# Fitting a nanobody to an acidic, helical surface

How do you grip a surface where charged side chains and greasy ones sit side by side? The site here, on a polymerase nucleotidyl transferase domain-containing protein from an Actinomycetes bacterium, is mostly helical and mixes glutamates with leucines and valines. Covering hydrocarbon is generally favorable, but pulling water away from a carboxylate has a cost, and a binder has to balance the two.

All structures and binding effects described here are model predictions, not experimental findings.

The target sequence is: MKNKLEELKVERVTIIELAKKHKAFNVAVFGSVARGNENSKSDIDFLVDFELGASLIDQAALRIDLCELLETEIDLISRKALRASDRNILQDAIYI

The starting nanobody is: QVQLQESGGGLVQAGGSLRLSCAASGTLTRKDVMGWYRQAPGKEREFVATIYAIGFANYADSVKGRFTISRDNAKNTVYLQMNSLKPEDTAVYYCAVRRLGSPEPDYWGQGTQVTVSS

Predicted starting complex, target first:
């Protein structure tokens, strides 16, 4: 089974440019892909920062674009939206 | 199995333009990323541009703003519009296809020569 994290890194330039288009930066992955225990049906969980002035429309559009780009299920979370109970996400996150 | 055939190369004066085409035979999927690479004499093959099935494109810094990659999915054809050509753009240009997540192309064309004279 291929390592999805390494496959994502192949696409990193495109992922970063797509994020930038939607006012996002500091793109990281978390969850099973970051831990290396994903399977072929696992979602890819992205953690990002948004620029001041970005909206929920930017976040929704980025998620859709990543889903179309990568041909897989995407979960996308703003770093500023994390709660204290989400500390494991920050510990797992690997910047691409 | 995919076969790639480039066309449109030639000799052009600096500042001029050329449009390269690459027709793919066989079946491509949305996970197939098409692109252009080039190799000048005595140098390693280098990335020029890629385009994803959904239309997102990436460029090498050396060609940004001068080259435009586009894709016609109905014709399985990728194009490279090269404007403001410079002598350092002289190379054999190769069409290539890689799968999403793969660092190397799976298929290469035979190449087409582009020569830019000063």
């Amino acid at each position: 089974m291929k390592n999805k994290l390494e496959e994502l890194k192949v696409e990193r330039v495109t992922i970063i440019e797509l994020a930038k288009k939607h006012k996002a930066f500091n793109v990281a992955v978390f969850g099973s892909v970051a831990r290396g225990n994903e399977n072929s049906k696992s979602d890819i969980d992205f953690l990002v920062d948004f620029e001041l002035g970005a909206s929920l429309i930017d976040q929704a559009a980025l998620r859709i674009d990543l889903c179309e780009l990568l041909e897989t299920e995407i979960d996308l979370i703003s770093r500023k939206a994390l709660r204290a109970s989400d500390r494991n996400i920050l510990q797992d996150a690997i910047y691409i | 199995q995919v076969q790639l055939q480039e066309s449109g190369g030639g000799l052009v004066q600096a500042g001029g333009s050329l449009r390269l085409s690459c027709a793919a035979s066989g079946t491509l999927t949305r996970k197939d990323v098409m692109g252009w690479y080039r190799q000048a004499p005595g140098k390693e093959r280098e990335f020029v541009a890629t385009i994803y099935a959904i239309g997102f494109a990436n460029y090498a810094d050396s060609v940004k703003g001068r080259f435009t990659i586009s894709r016609d999915n109905a014709k399985n054809t990728v194009y490279l519009q090269m404007n403001s050509l410079k002598p350092e753009d002289t190379a054999v240009y190769y069409c290539a296809v890689r799968r999403l997540g793969s660092p190397e192309p799976d298929y290469w064309g035979q190449g087409t020569q582009v020569t830019v004279s000063s």

Residues are numbered sequentially along each chain, not by an antibody numbering scheme. Each mutant is made from, and compared with, the working design, meaning the best one so far. At first that is the starting nanobody, which reaches the target with all three of its binding loops, CDR1, CDR2 and CDR3.

1. Does the Y52V mutant outperform the working design in binding the target? Prediction: No, it underperforms by a wide margin. The binder's Tyr52, in CDR2, hydrogen bonds to the target's Glu11 and Thr14 and lies against both, as well as Leu69. With valine, the model cannot place the nanobody reliably, so there are no new contacts to read. Valine has neither the ring nor the hydroxyl, and this mutant alone cannot say which loss matters.

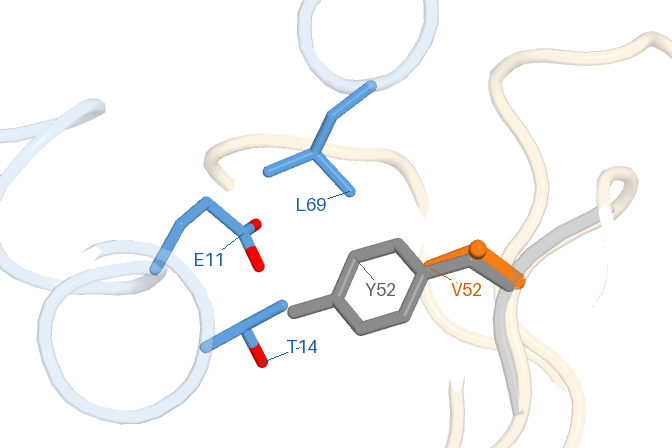
Y52V, laid onto the earlier design's pose, with the old side chain in gray, the new one in orange and the target's Glu11, Thr14 and Leu69 in blue. The close-ups each come from a single predicted structure, whose polar contacts are dashed; the discussion ignores those that don't recur across predictions.

2. Does R30Y+F56H represent an improvement? Prediction: No, a regression. In CDR1, the binder's Arg30 forms a salt bridge with the target's Glu71; tyrosine keeps the contact but cannot pair with the charge. In CDR2, Phe56 rests on the target's Leu18, whereas the more polar histidine meets Thr14 and Glu17 instead. Losing either the ion pair or the hydrophobic contact could hurt, and the double mutant does not separate them.

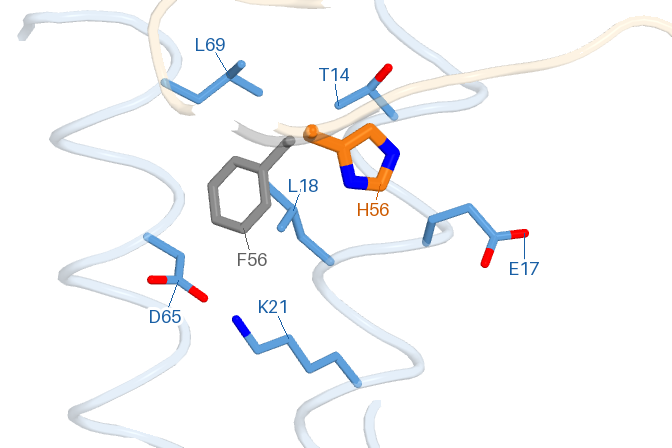
F56H, with target residues including Thr14, Glu17, Leu18 and Lys21.

3. After A53S, how well does the nanobody bind? Prediction: Probably about as well as before. Position 53 lies in CDR2, but neither alanine nor serine makes lasting contact with the target. The added hydroxyl apparently has nothing to gain or disturb, and the working design keeps its alanine.

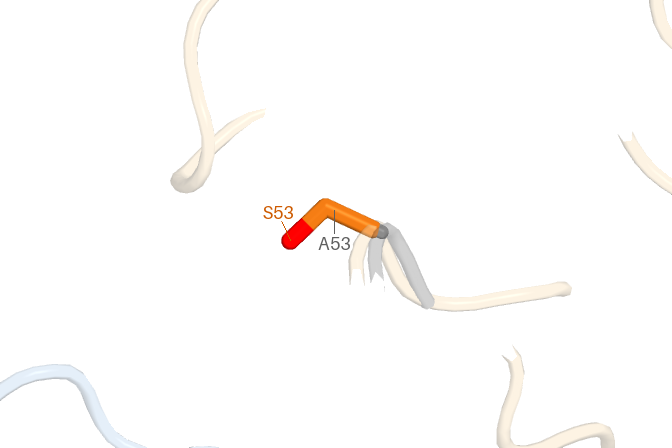
A53S, with no target residue near enough to be drawn.

4. Is it fair to say that L100I outperforms the working design? Prediction: No, it underperforms. The binder's Leu100, in CDR3, sits against the target's Glu11 and Leu70, and isoleucine keeps only Glu11. The two side chains are isomers, so shape is the likely explanation: isoleucine branches closer to the backbone and seems unable to make the same leucine-to-leucine contact.

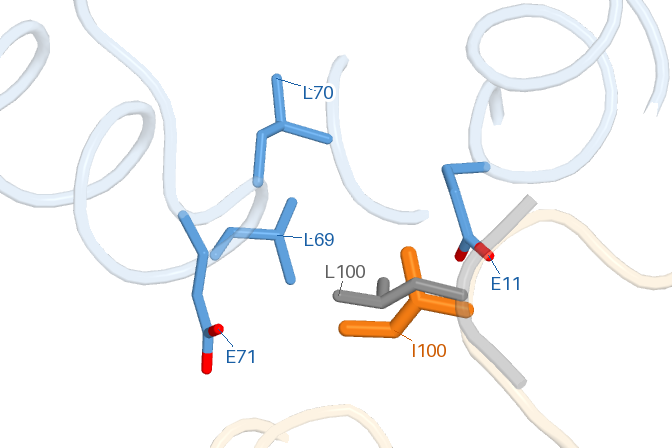
L100I, with the target's Glu11, Leu69, Leu70 and Glu71.

5. Is N58D an improvement in binding? Prediction: No, a large regression. The binder's Asn58, in CDR2, hydrogen bonds to the target's Thr14, and the aspartate mutant has no dependable docked structure. Aspartate is nearly the same size, but it cannot donate a hydrogen bond and it brings a negative charge toward the target's Glu17. Either change could plausibly unsettle the interface.

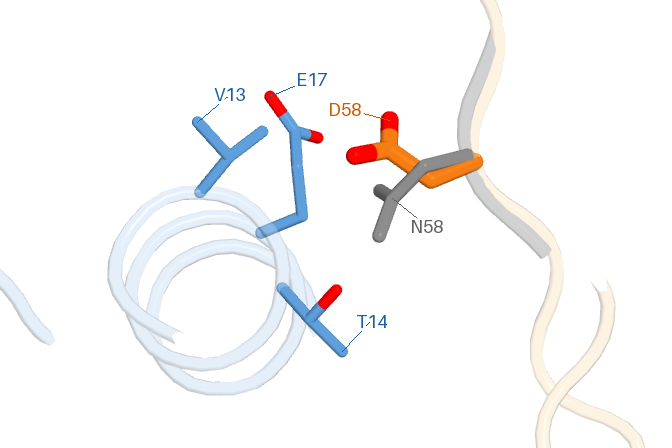
N58D, laid onto the earlier design's pose, with the target's Val13, Thr14 and Glu17.

6. How well does the nanobody bind after Y52N? Prediction: Probably far less well than before. Again the model finds no convincing arrangement to replace the one in which the binder's Tyr52 touches the target's Glu11, Thr14 and Leu69. Asparagine can form hydrogen bonds, but it is much shorter than tyrosine. Taken with the valine result, this suggests that a small side chain cannot fill the position, whether polar or greasy.

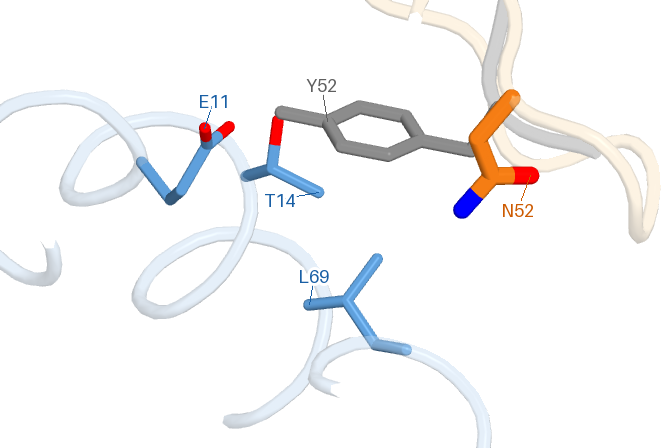
Y52N, laid onto the earlier design's pose, with the target's Glu11, Thr14 and Leu69.

7. Does N58K+R98Q outperform the working design? Prediction: No, it falls far behind. The substitutions replace the binder's Asn58, which hydrogen bonds to the target's Thr14, and its CDR3 residue Arg98, which forms a salt bridge with Glu11. The resulting complex is too uncertain to interpret. Neutral glutamine cannot keep that ion pair, which makes it a reasonable suspect, but lysine may be partly or wholly responsible.

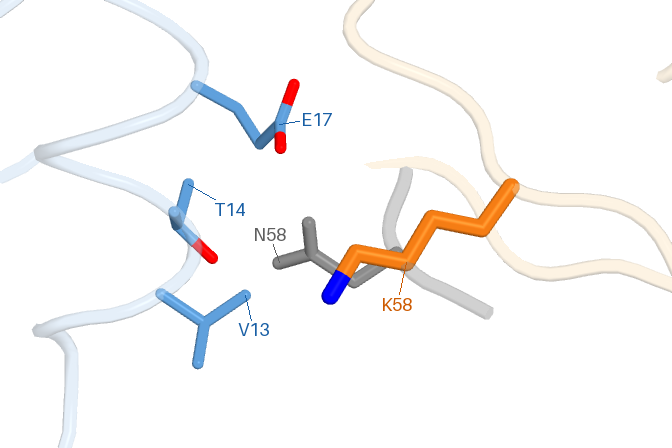
N58K, with the target's Val13, Thr14 and Glu17.

8. Does N58R+S102V represent an improvement? Prediction: Yes, an improvement. The binder's Arg58 keeps the hydrogen bond that asparagine made to the target's Thr14, and it also lies along Val13, Thr14 and Glu17. A long, positive side chain should suit this partly greasy, partly acidic stretch of helix. In CDR3, Ser102 only grazes the target's Val10, and valine grazes Val10 and Glu11. The contacts point toward arginine, though neither substitution is tested alone. Both enter the working design.

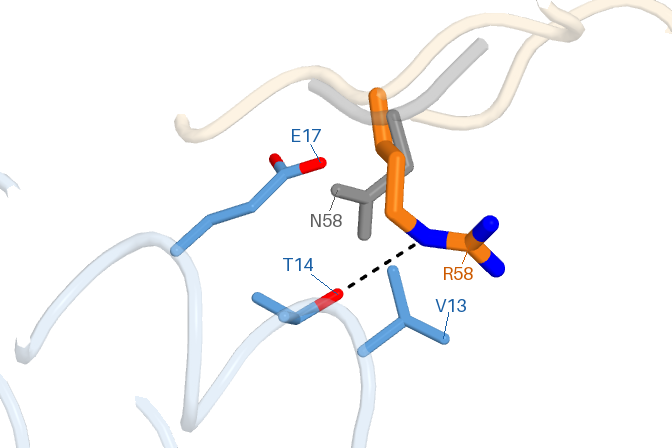
N58R, with the target's Val13, Thr14 and Glu17.

9. After G101F, how well does the nanobody bind? Prediction: Probably better than before. The binder's Gly101, in CDR3, offers only a backbone hydrogen bond to the target's Glu11. Phenylalanine keeps that bond and sets its ring against Glu7, Glu11 and Leu70. Glutamate has a hydrocarbon stem beneath its charge, so the gain likely comes from covering nonpolar surface that glycine leaves open. Phe101 is carried forward.

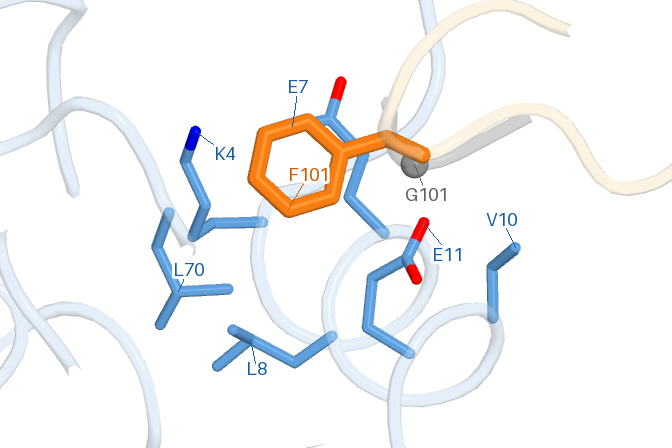
G101F, with target residues including Glu7, Leu8, Glu11 and Leu70.

10. Is it fair to say that I54M outperforms the working design? Prediction: Yes, it does. The binder's Ile54, in CDR2, touches the target's Glu68 and Leu69. Methionine keeps both and extends to Asp65, about one helical turn away. Its longer, unbranched chain probably follows the helix more closely without adding a charge. Met54 joins the working design.

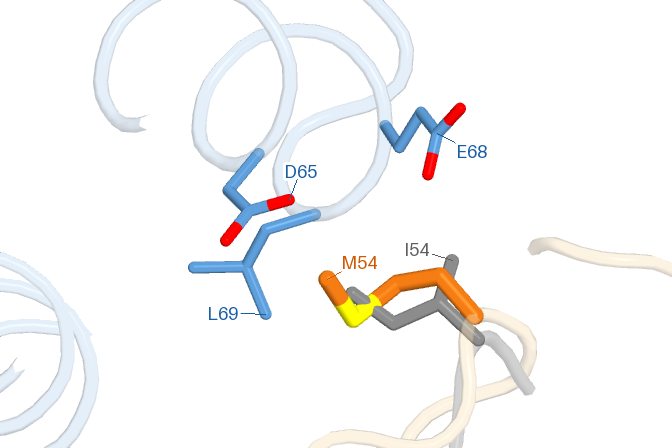
I54M, with the target's Asp65, Glu68 and Leu69.

11. Is L100Q an improvement in binding? Prediction: No, a large regression. In the current working design, the binder's Leu100 contacts the target's Glu11, Leu70 and Glu71. Glutamine keeps Glu11 and gains a hydrogen bond to the backbone of Leu69, but lets go of Leu70 and Glu71. The binder's Arg30 and Lys31 also stop lying against Glu71. As with isoleucine, the Leu70 contact disappears, and a new hydrogen bond does not appear to make up for the losses.

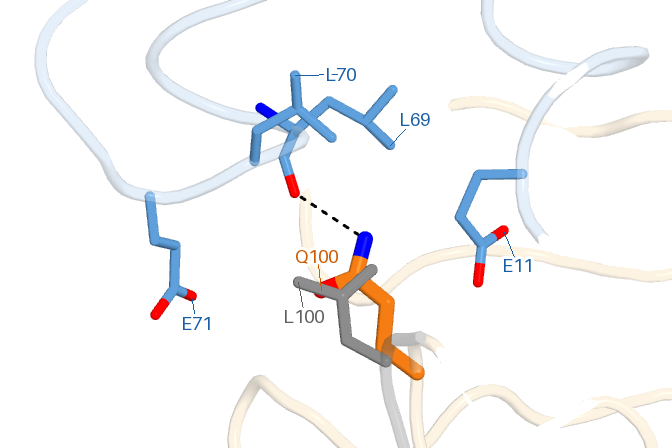
L100Q, with the target's Glu11, Leu69, Leu70 and Glu71.

12. How well does the nanobody bind after F101R? Prediction: Probably far less well than before. Arginine forms a salt bridge with the target's Glu7, hydrogen bonds to the backbone of Leu70 and keeps its own backbone bond to Glu11. However, it gives up the snug fit of the binder's Phe101 against Glu11 and Leu70, along with a backbone hydrogen bond to the target's Lys2 that the working design now shows. Even among glutamates, nonpolar coverage seems to be worth more at this spot than a complementary charge.

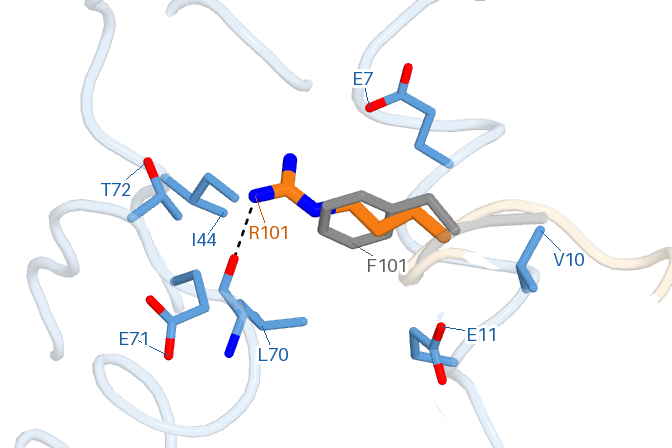
F101R, with target residues including Glu7, Glu11, Leu70 and Glu71.

13. Does K31R+M54L outperform the working design? Prediction: No, it underperforms. The binder's Lys31, in CDR1, rests against the target's Glu71, while arginine merely brushes Leu70 and Glu71. At position 54, leucine keeps Glu68 but loses methionine's contacts with Asp65 and Leu69. The binder's Phe56 also slips off the target's Glu17, which it touches in the working design. These conservative swaps each seem to loosen the fit, although their effects cannot be told apart.

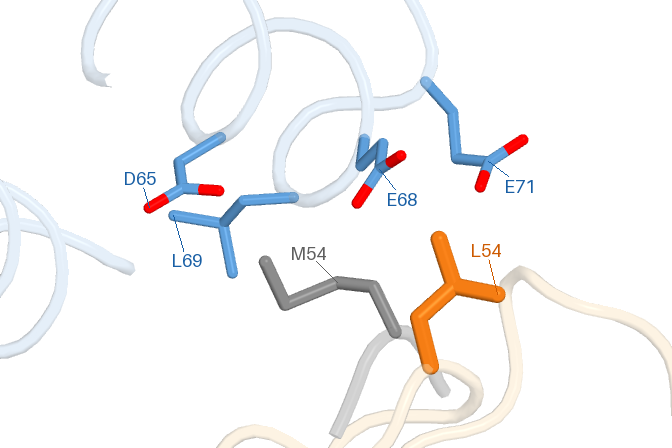
M54L, with the target's Asp65, Glu68, Leu69 and Glu71.

14. Does Y52F represent an improvement? Prediction: No, binding is neither clearly better nor worse. Without the hydroxyl, the binder's residue 52 loses its hydrogen bonds to the target's Glu11 and Thr14 and no longer touches Glu11, but the ring stays against Thr14 and Leu69. Set beside valine and asparagine, this implies that the ring is what matters most. The hydrogen bonds may do little more than replace those made with water. Tyr52 stays.

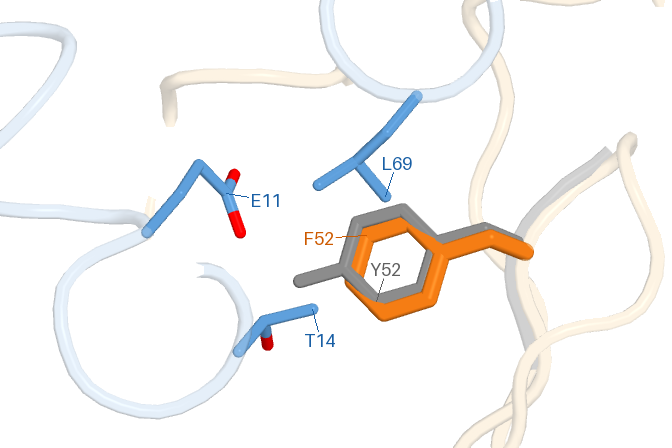
Y52F, with the target's Glu11, Thr14 and Leu69.

15. After F101N, how well does the nanobody bind? Prediction: Probably less well than before. Asparagine retains contact with the target's Glu7 and the backbone hydrogen bond to Glu11. It loses the ring's contacts with Glu11 and Leu70, and the backbone bond to Lys2. Glycine, arginine and asparagine all preserve the Glu11 bond yet trail phenylalanine, which supports the idea that a large nonpolar side chain suits the binder's position 101.

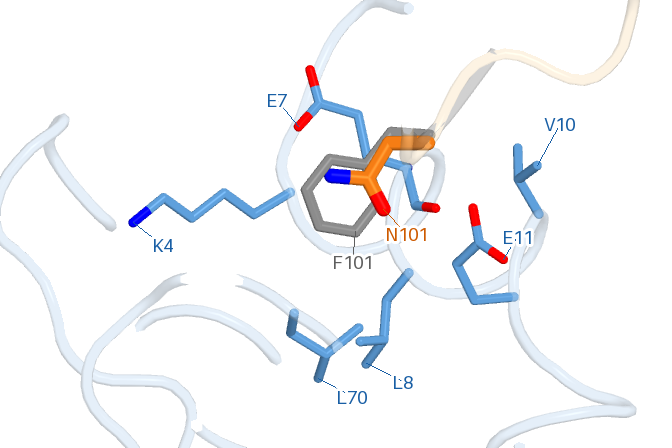
F101N, with target residues including Glu7, Leu8, Glu11 and Leu70.

16. Is it fair to say that P103W outperforms the working design? Prediction: No, performance is on par. The binder's Pro103, in CDR3, touches the target's Val10, and tryptophan keeps that contact while adding Lys9. The contacts do not explain why the extra reach brings no gain. The working design keeps its proline.

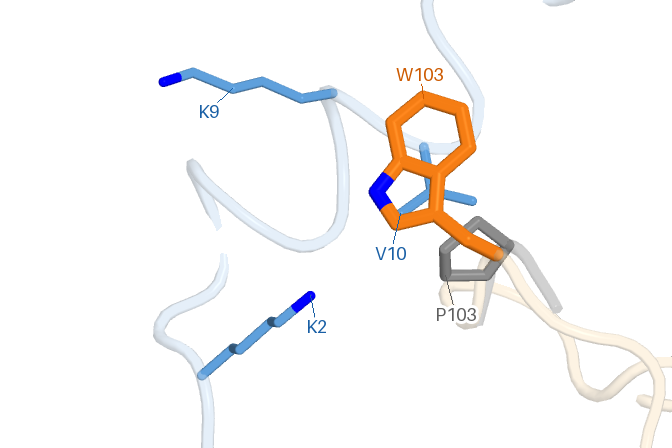
P103W, with the target's Lys2, Lys9 and Val10.

The best design overall carries I54M+N58R+G101F+S102V. Its interface is modelled with confidence, and it is predicted to bind far better than the starting nanobody.

Its sequence is: QVQLQESGGGLVQAGGSLRLSCAASGTLTRKDVMGWYRQAPGKEREFVATIYAMGFARYADSVKGRFTISRDNAKNTVYLQMNSLKPEDTAVYYCAVRRLFVPEPDYWGQGTQVTVSS

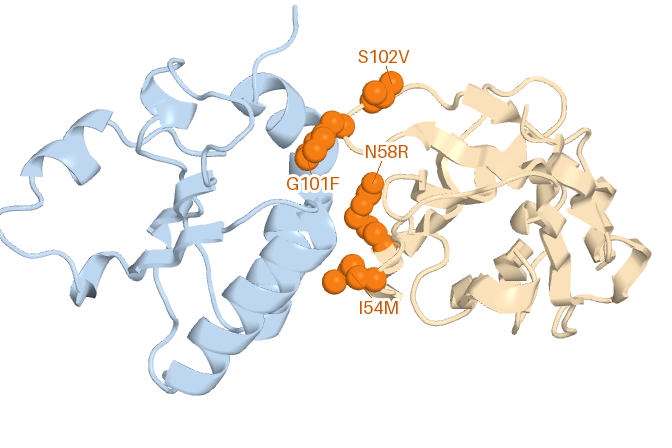
The whole final complex, with the target in pale blue, the binder in pale orange and the side chains that differ from the start as orange spheres.

So what does this target want from a binder? The predictions favor well-shaped nonpolar side chains around the target's Leu69 and Leu70. On the binder, that means an aromatic ring at 52, either tyrosine or phenylalanine, with the long reach of methionine at 54, leucine at 100 and phenylalanine at 101, whose backbone hydrogen bonds to the target's Glu11.

Around this core, the favored design places the binder's Arg30 and Lys31 at the target's Glu71, Arg98 at Glu11, Phe56 at Leu18, and Arg58 along Val13, Thr14 and Glu17. The evidence for these side chains, and for Val102, is less direct because it comes from paired substitutions. Positions 53 and 103 tolerate the changes tried there.

The predictions argue against small side chains at the binder's position 52, aspartate at 58, isoleucine or glutamine at 100, and polar or charged replacements for Phe101. Above all, they favor keeping close nonpolar contact over trading it for an extra hydrogen bond or salt bridge, however acidic the surface looks.